Mutations in an antibody Fv modelled against a Sphingomonadales excisionase

The target was excisionase from Sphingomonadales: MGTTSTIEPIALPPKMAFAAIGVGVTKGYELIAAGELETFKIGRATRITTSSIKALVARRLEAQSKDAA

The starting Fv, with its heavy chain (HC) and light chain (LC) each numbered sequentially, was: VH: QVQLVESGGGLVQPGGSLRLSCAASGLTISSNWMNWVRQAPGKGLEWVSVILRSGNTYYADSVKGRFTISRHNSKNTLYLEMNSLRPEDTAVYYCARFTIDSPGDEDVWGQGTTVTVSS VL: DIQLTQSPSSLSASVGDRVTITCQASQDIFFFLNWYQQKPGKAPKLLIYDATRLQTGVPSRFSASGSGTDFTFTISSLQPEDIATYYCQHTGSLSSPRSTFGGGTKVEIK

Folding the sequences together gives this model.
């Protein structure tokens, strides 16, 4: 049966999440503030959900070729 | 009740052409990233191509320039047009929706259609 | 392009054995890795997504760990119905929606 340590949404620390989407810290926190990335806290630590990271990646890939044209 | 059904496979000579179809029910082809994946006899899975919701397309290097992925939105059908076929293109071809662009959605795969490229 | 190196290519084990399969990516792919099971004559079935997350309806004897370049898939107690070939899959990144599969691991019962 689960304990508190076994109930964890799939999420990354900010540095890891920002690396996965190819942005720096400043842009990363701008994305959080804009609601583009979904977060929650574990104590004082911010975590970014993998579902919001995947959604962002998909949106960016959908937009790439229009920008290149 | 999501279902993908491939068709159009068959025997074709090297250098020939073939068009595969993937009819969808319970999902909308144009609202999803749709993929083709193939599997040669006794071999592993090989990703072939994807078409995004925007209509942008991407291909594996092994098929680039010879294969074209497309769709017909009102028929809710995905296509793979294969030209300049080679014996190494012999495989079962699956159409599939992966989870990457649809949070919470499950994978959906068709049953596959067999393409044999032989003299 | 991303290469996924899966080990071993095949294995035989007894019912009840713990089975471990590894997948190594040629570069950092973070958590963008899935595991599939494929039985003969059937399409692949998703077991694990986002490196570690068990798909709904998949038995708890299946698990996975890892991130970055080194990933591990485990069957804690092999059952007869687990005879299949298992594949890891990289599902794409910010730069490309292209996908890649590992070479597969054929699992048999002794």
């Amino acid at each position: 049966m689960g304990t508190t340590s076994t109930i964890e949404p799939i999420a990354l620390p900010p540095k890891m999440a920002f690396a996965a989407i190819g942005v720096g810290v400043t842009k990363g926190y701008e994305l959080i503030a804009a609601g583009e990335l979904e977060t929650f806290k574990i104590g004082r630590a911010t975590r970014i959900t993998t579902s919001s990271i995947k959604a962002l990646v998909a949106r960016r890939l959908e937009a790439q070729s229009k920008d290149a044209a | 009740q999501v279902q993908l059904v491939e068709s159009g496979g068959g025997l074709v000579q090297p250098g020939g052409s073939l068009r595969l179809s993937c009819a969808a029910s319970g999902l909308t082809i144009s609202s999803n990233w749709m993929n083709w994946v193939r599997q040669a006899p006794g071999k592993g899975l090989e990703w072939v191509s994807v078409i995004l919701r925007s209509g942008n397309t991407y291909y594996a290097d092994s098929v680039k320039g010879r294969f074209t992925i497309s769709r017909h939105n009102s028929k809710n059908t995905l296509y793979l047009e294969m030209n300049s076929l080679r014996p190494e293109d012999t495989a079962v071809y699956y159409c599939a929706r992966f989870t990457i662009d649809s949070p919470g959605d499950e994978d959906v795969w068709g049953q596959g259609t067999t393409v044999t490229v032989s003299s | 392009d991303i290469q996924l190196t899966q080990s071993p290519s095949s294995l035989s084990a007894s019912v009840g054995d713990r089975v471990t399969i590894t997948c190594q990516a040629s570069q950092d792919i973070f958590f963008f890795l899935n595991w599939y099971q494929q039985k003969p004559g059937k399409a692949p079935k998703l077991l694990i997504y986002d490196a570690t997350r068990l798909q709904t309806g998949v038995p708890s004897r299946f698990s996975a760990s890892g991130s970055g370049t080194d990933f591990t898939f485990t069957i804690s107690s092999l059952q007869p119905e687990d005879i299949a070939t298992y594949y890891c899959q990289h599902t794409g990144s910010l730069s490309s929606p292209r996908s890649t599969f590992g070479g597969g691991t054929k699992v048999e019962i002794k």

All structures and effects on binding were computed, reflecting a model's assessment of the interface rather than any measurement.

The first mutation, P to G at LC position 97, was predicted to be strongly deleterious. This CDR-L3 proline had rested against target L61, and the mutant could not be placed reliably on the target. Glycine removes both a nonpolar ring and a backbone restraint, either of which may have mattered.

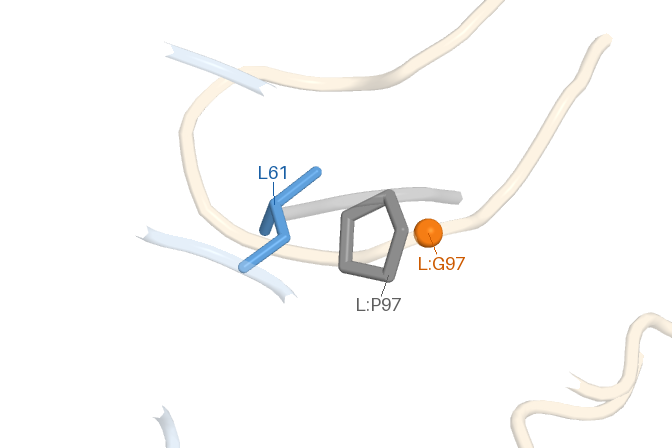
LC P97G beside target L61, with the old side chain gray, the new one orange and target residues blue. Here and below, any dashes link polar atoms that lie close in one sampled model; the discussion ignores those that don't recur across predictions.

Changing D to H at HC position 101, S to I at LC position 96 and P to E at LC position 97 ranked far lower than the parent. The first two residues had only grazed target A58 and L61, respectively, and no dependable binding geometry emerged. Replacing the proline with a charge beside L61 was a plausible cause, though not isolated.

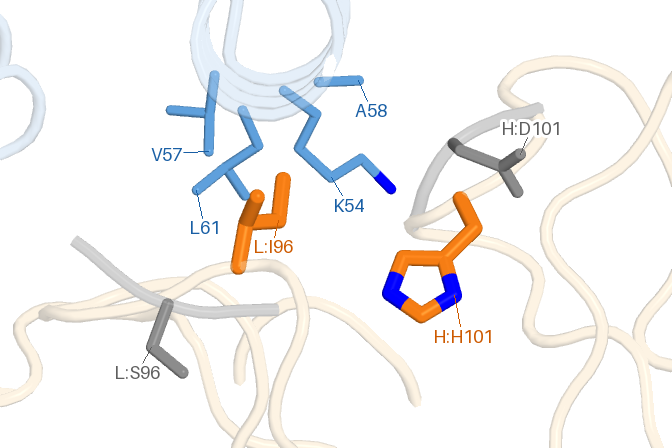
LC S96I and HC D101H laid onto the parent's pose, with target K54, V57, A58 and L61.

With R to N at HC position 53, D to L at HC position 101 and F to L at LC position 31, the modelled interaction became much weaker. HC R53 had formed a salt bridge with target E62, while LC F31 had covered target L12, T50, I53 and K54. The mutant's placement was uncertain. Neutral asparagine cannot keep a salt bridge, but the other mutations may also have contributed.

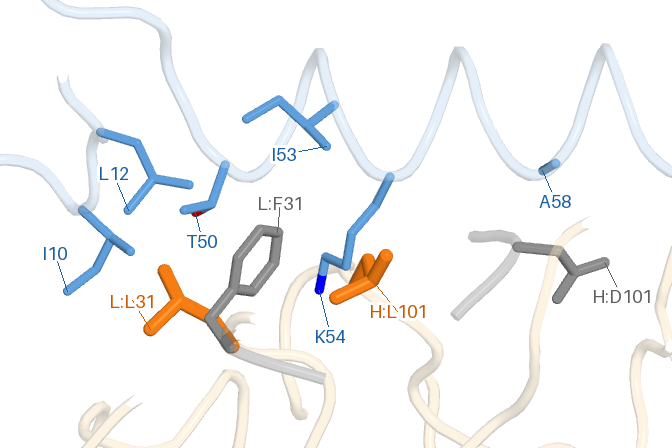
LC F31L and HC D101L laid onto the parent's pose, with target I10, L12, T50, I53, K54 and A58.

On its own, L to A at HC position 52 ranked far lower. The CDR-H2 leucine had lain against target E62, and without it the model found no convincing complex. Alanine was probably too small to support the glutamate among its polar partners.

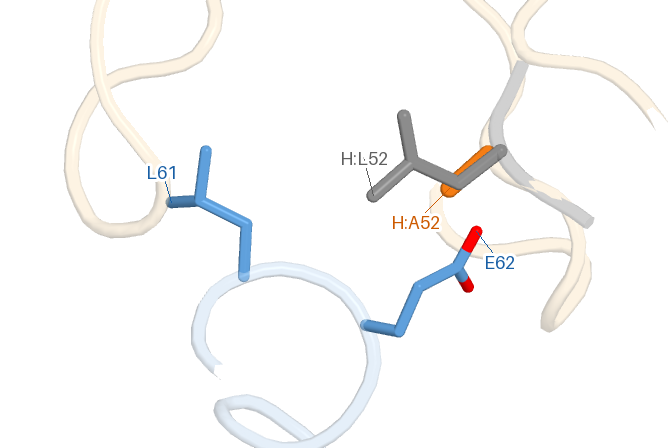
HC L52A laid onto the parent's pose, with target L61 and E62.

A large predicted loss followed T to E at HC position 99. This CDR-H3 threonine had only brushed target K54. Although glutamate could in principle pair with that lysine, the mutant had no reliable orientation, and the contacts did not explain why.

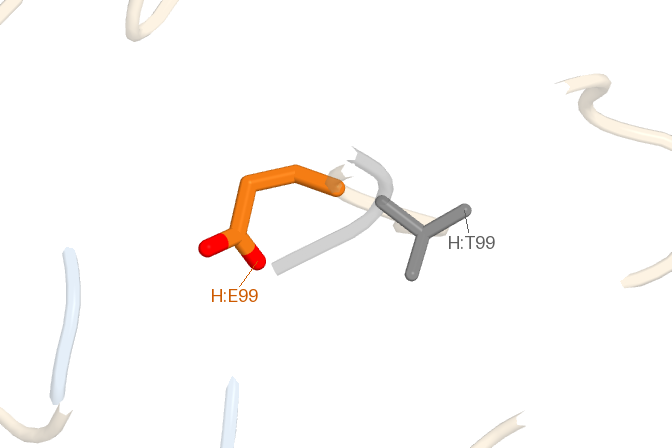
HC T99E laid onto the parent's pose, with no target residue close enough to draw.

The mutation S to V at LC position 95 was predicted to be beneficial. Like serine, valine made only glancing contact with target L61 and Q64. Elsewhere, however, HC I100 settled against target K54, and LC D50 gained a hydrogen bond to target T50. The branched side chain may therefore have acted indirectly, by shaping CDR-L3. This mutant became the parent.

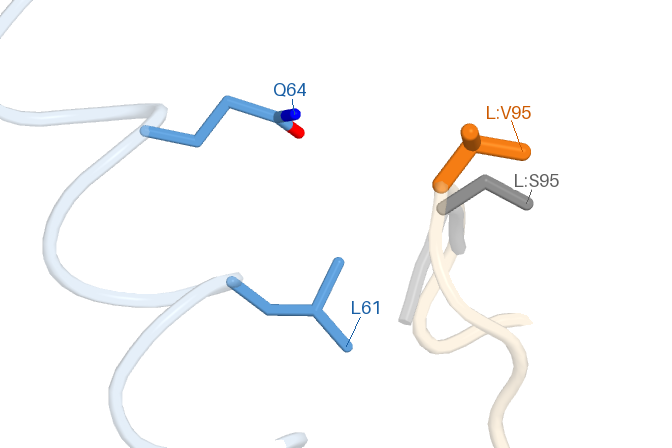
LC S95V, with target L61 and Q64.

Three LC mutations, F to L at position 31, T to D at position 91 and G to L at position 92, together strengthened the modelled interaction. LC L31 kept only target L12, while neighbouring LC F32 took over T50 and I53. LC L92 reached target K54 and V57, which glycine had not, and LC D91 made no lasting contact. LC R53 gained a hydrogen bond to the target E8 backbone, although LC D50 lost its packing against K54. Better nonpolar coverage of the helix may explain the gain, but no single mutation could be credited. All three were carried forward.

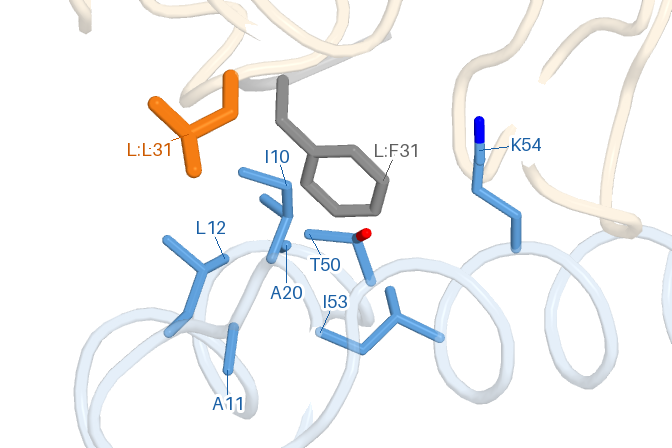
LC F31L, with target I10, A11, L12, A20, T50, I53 and K54.

Replacing W with L at HC position 33 was strongly deleterious in the prediction. The CDR-H1 tryptophan had covered target A58 and L61 and hydrogen-bonded to E62, whereas leucine scarcely reached E62. HC S54 also lost its hydrogen bonds to E62, and LC L92 lost target V57. The indole seemed to supply both a broad nonpolar face and a donor, a combination leucine lacks.

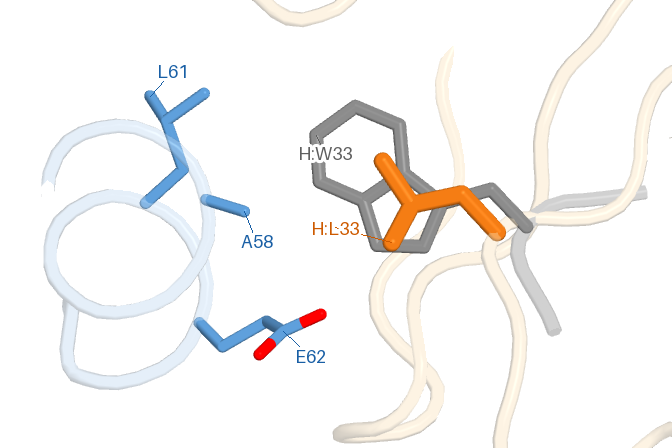
HC W33L, with target A58, L61 and E62.

The change from Y to W at HC position 58 was predicted to be neutral. A CDR-H2 hydrogen bond to target Q64 gave way to a marginal contact, suggesting that this bond to a loop residue contributed little. The parent was retained.

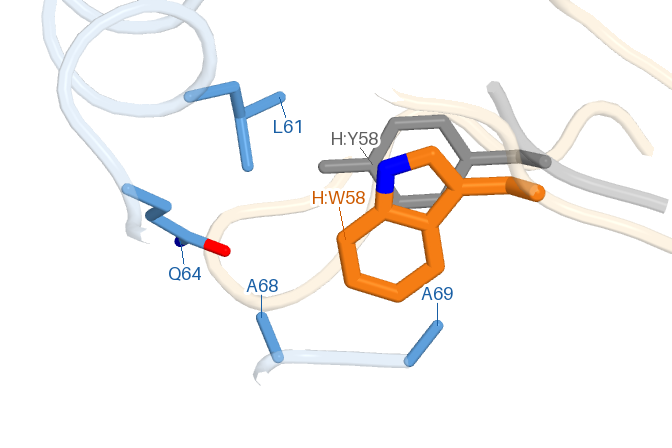
HC Y58W, with target L61, Q64, A68 and A69.

The mutant carrying L to Y at HC position 52, D to K at HC position 101 and F to Q at LC position 32 ranked far lower. HC L52 had contacted target L61 and E62, LC F32 had covered target T50, I53 and K54, and HC D101 had no persistent partner. The new complex was poorly defined. Crowding by tyrosine, charge reversal and loss of the phenyl ring were all possible causes.

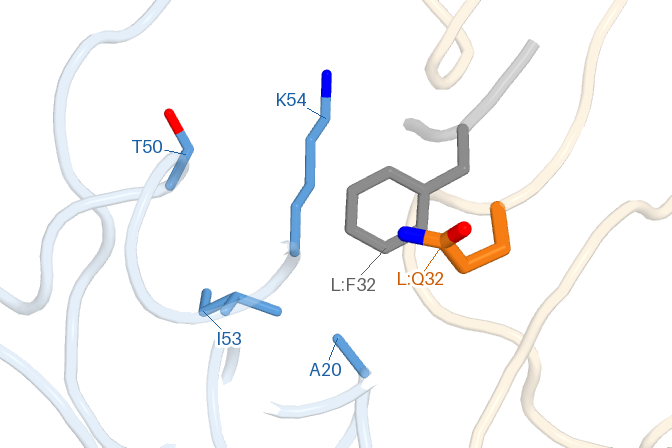
LC F32Q, with target A20, T50, I53 and K54.

Mutating F to L at HC position 98 left the predicted interaction about the same. Neither CDR-H3 residue consistently touched the target, which may explain the tolerance. New contacts from HC P103 to target K54 and from LC F30 to target M16 brought no clear advantage, and the mutation was not kept.

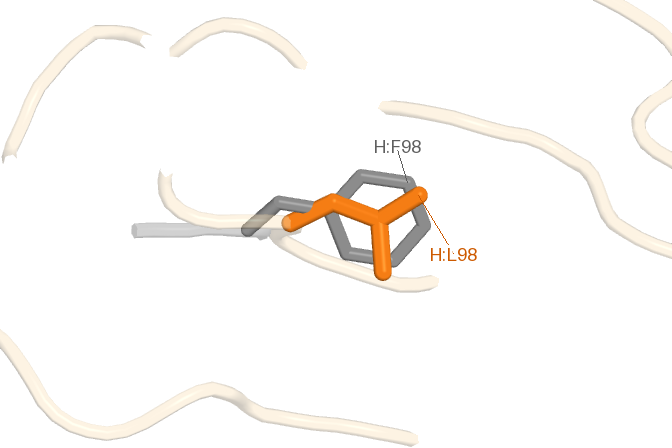
HC F98L, with no target residue close enough to draw.

Combining I to L at HC position 29, F to L at HC position 98 and V to L at LC position 95 was also neutral in the model. Neither HC position engaged the target. LC L95 reached target V57, where valine had only skimmed L61. HC P103 again met target K54, and LC D91 formed a salt bridge with it, but LC L94 lost target I21. Gains and losses may have cancelled, and the parent stood.

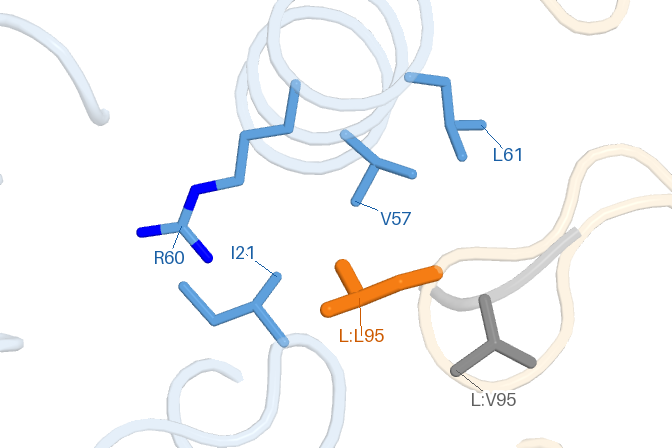
LC V95L, with target I21, V57, R60 and L61.

The modelled interaction weakened sharply with W to Y at HC position 33 and F to Y at LC position 32. The original rings had engaged opposite ends of the target stretch from T50 to E62, and the mutant found no trustworthy fit. Tyrosine may have misplaced the donor to E62 or pushed a hydroxyl toward nonpolar target I53, but the two effects were not separated.

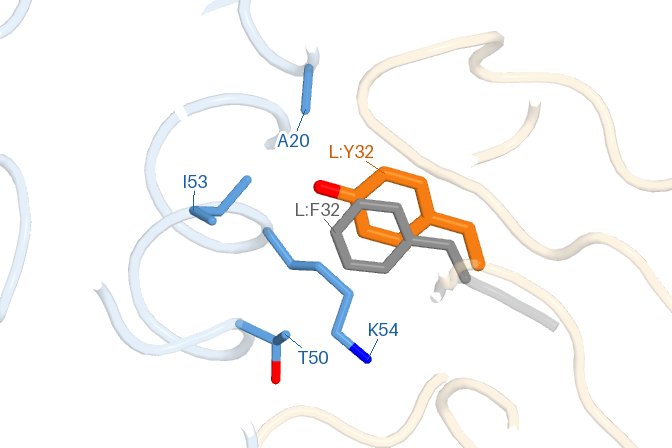
LC F32Y laid onto the parent's pose, with target A20, T50, I53 and K54.

Exchanging L for F at LC position 33 ranked lower. Neither residue made sustained contact with the target, yet adjacent LC F32 lost its hold on target T50. The larger ring may have disturbed CDR-L1 from beneath.

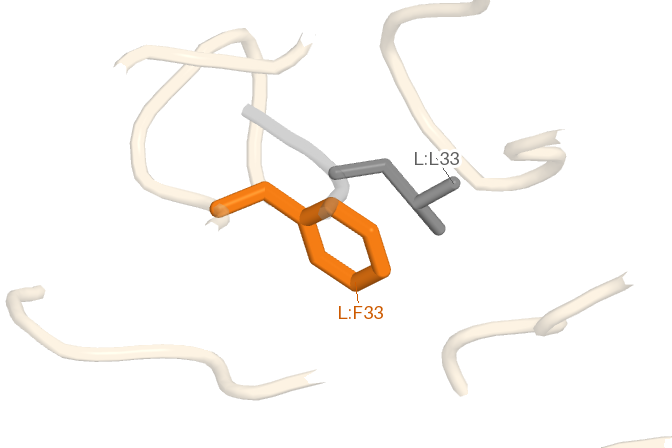
LC L33F, with no target residue close enough to draw.

Together, G to T at HC position 104 and S to P at LC position 99 were predicted to be beneficial. Neither position had a stable target contact before or after. LC F30 gained target M16 and LC L94 gained target V57, while HC L52 lost target L61. Both mutations restrict backbone freedom and may have steadied the CDR3 loops, though their individual roles were unresolved. The pair entered the parent.

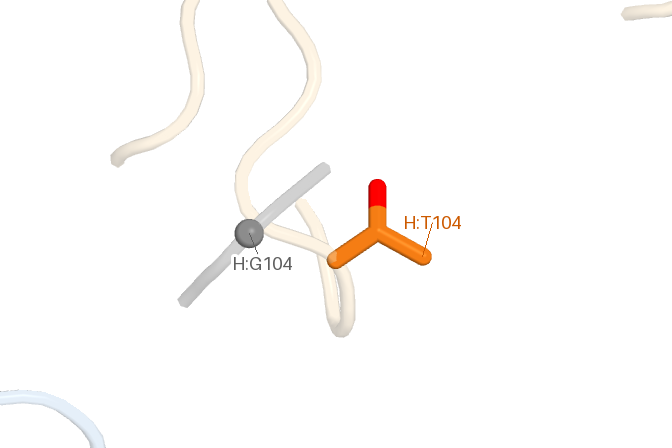
HC G104T, with the old binder laid onto the new pose and no target residue close enough to draw.

Introducing L to M at HC position 52 and F to L at LC position 30 weakened the modelled interaction. Methionine kept target E62 and added L61, while the leucine kept target M16 and A20 but lost A19. Reduced coverage of this nonpolar helix may have outweighed the added contact, although methionine itself could have been unfavorable. Neither mutation was kept.

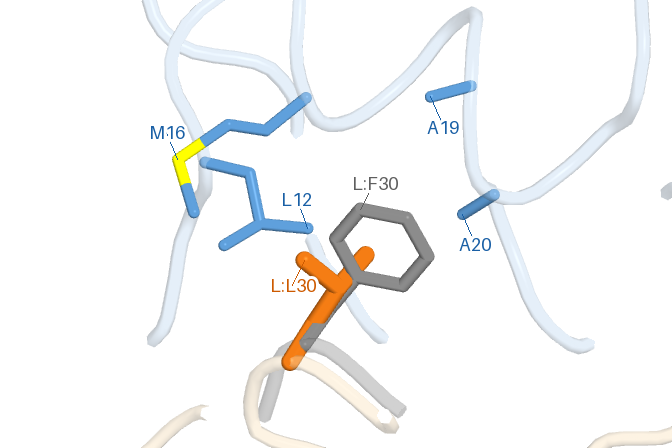
LC F30L, with target L12, M16, A19 and A20.

The best design thus carried HC G104T and LC F31L, T91D, G92L, S95V and S99P. It ranked far higher than the starting Fv, with a confidently predicted interface, and its sequence was: VH: QVQLVESGGGLVQPGGSLRLSCAASGLTISSNWMNWVRQAPGKGLEWVSVILRSGNTYYADSVKGRFTISRHNSKNTLYLEMNSLRPEDTAVYYCARFTIDSPTDEDVWGQGTTVTVSS VL: DIQLTQSPSSLSASVGDRVTITCQASQDIFLFLNWYQQKPGKAPKLLIYDATRLQTGVPSRFSASGSGTDFTFTISSLQPEDIATYYCQHDLSLVSPRPTFGGGTKVEIK

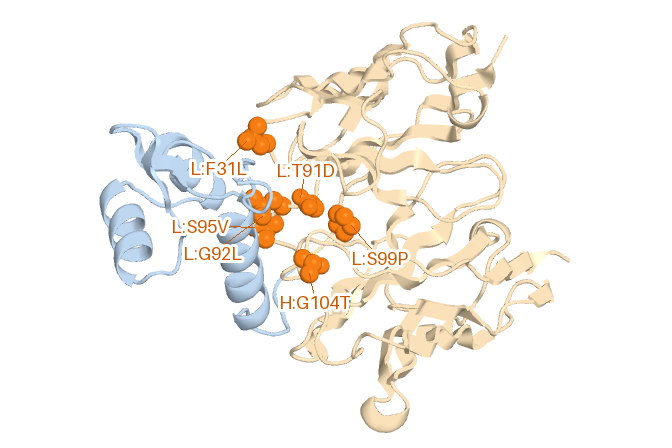
The whole final complex, with the target pale blue, the binder pale orange and side chains differing from the start as orange spheres.

Overall, the predictions favored a binder that surrounded target E62 with donors and positive charge from HC W33, R53 and S54, supported by leucine at HC position 52. The tryptophan also covered target A58 and L61. Target K54 was met by an acid at LC position 50 and by nonpolar HC I100, LC F32 and LC L92. The preferred design placed phenylalanines at LC positions 30 and 32, over target M16, A19 and A20 and over L12, T50 and I53, respectively. Leucines at LC positions 31, 92 and 94 covered target L12, V57 and I21, while LC R53 held the loop at target E8 and I10. Branched or restrictive residues at LC positions 95 and 99 and HC position 104 accompanied gains with little direct contact.

The predictions disfavored shrinking HC W33 or L52, replacing LC P97, placing glutamate at HC position 99 and enlarging LC L33. Losing HC R53 or either CDR-L1 phenylalanine of the final design also appeared risky, although these changes were tested only in combination.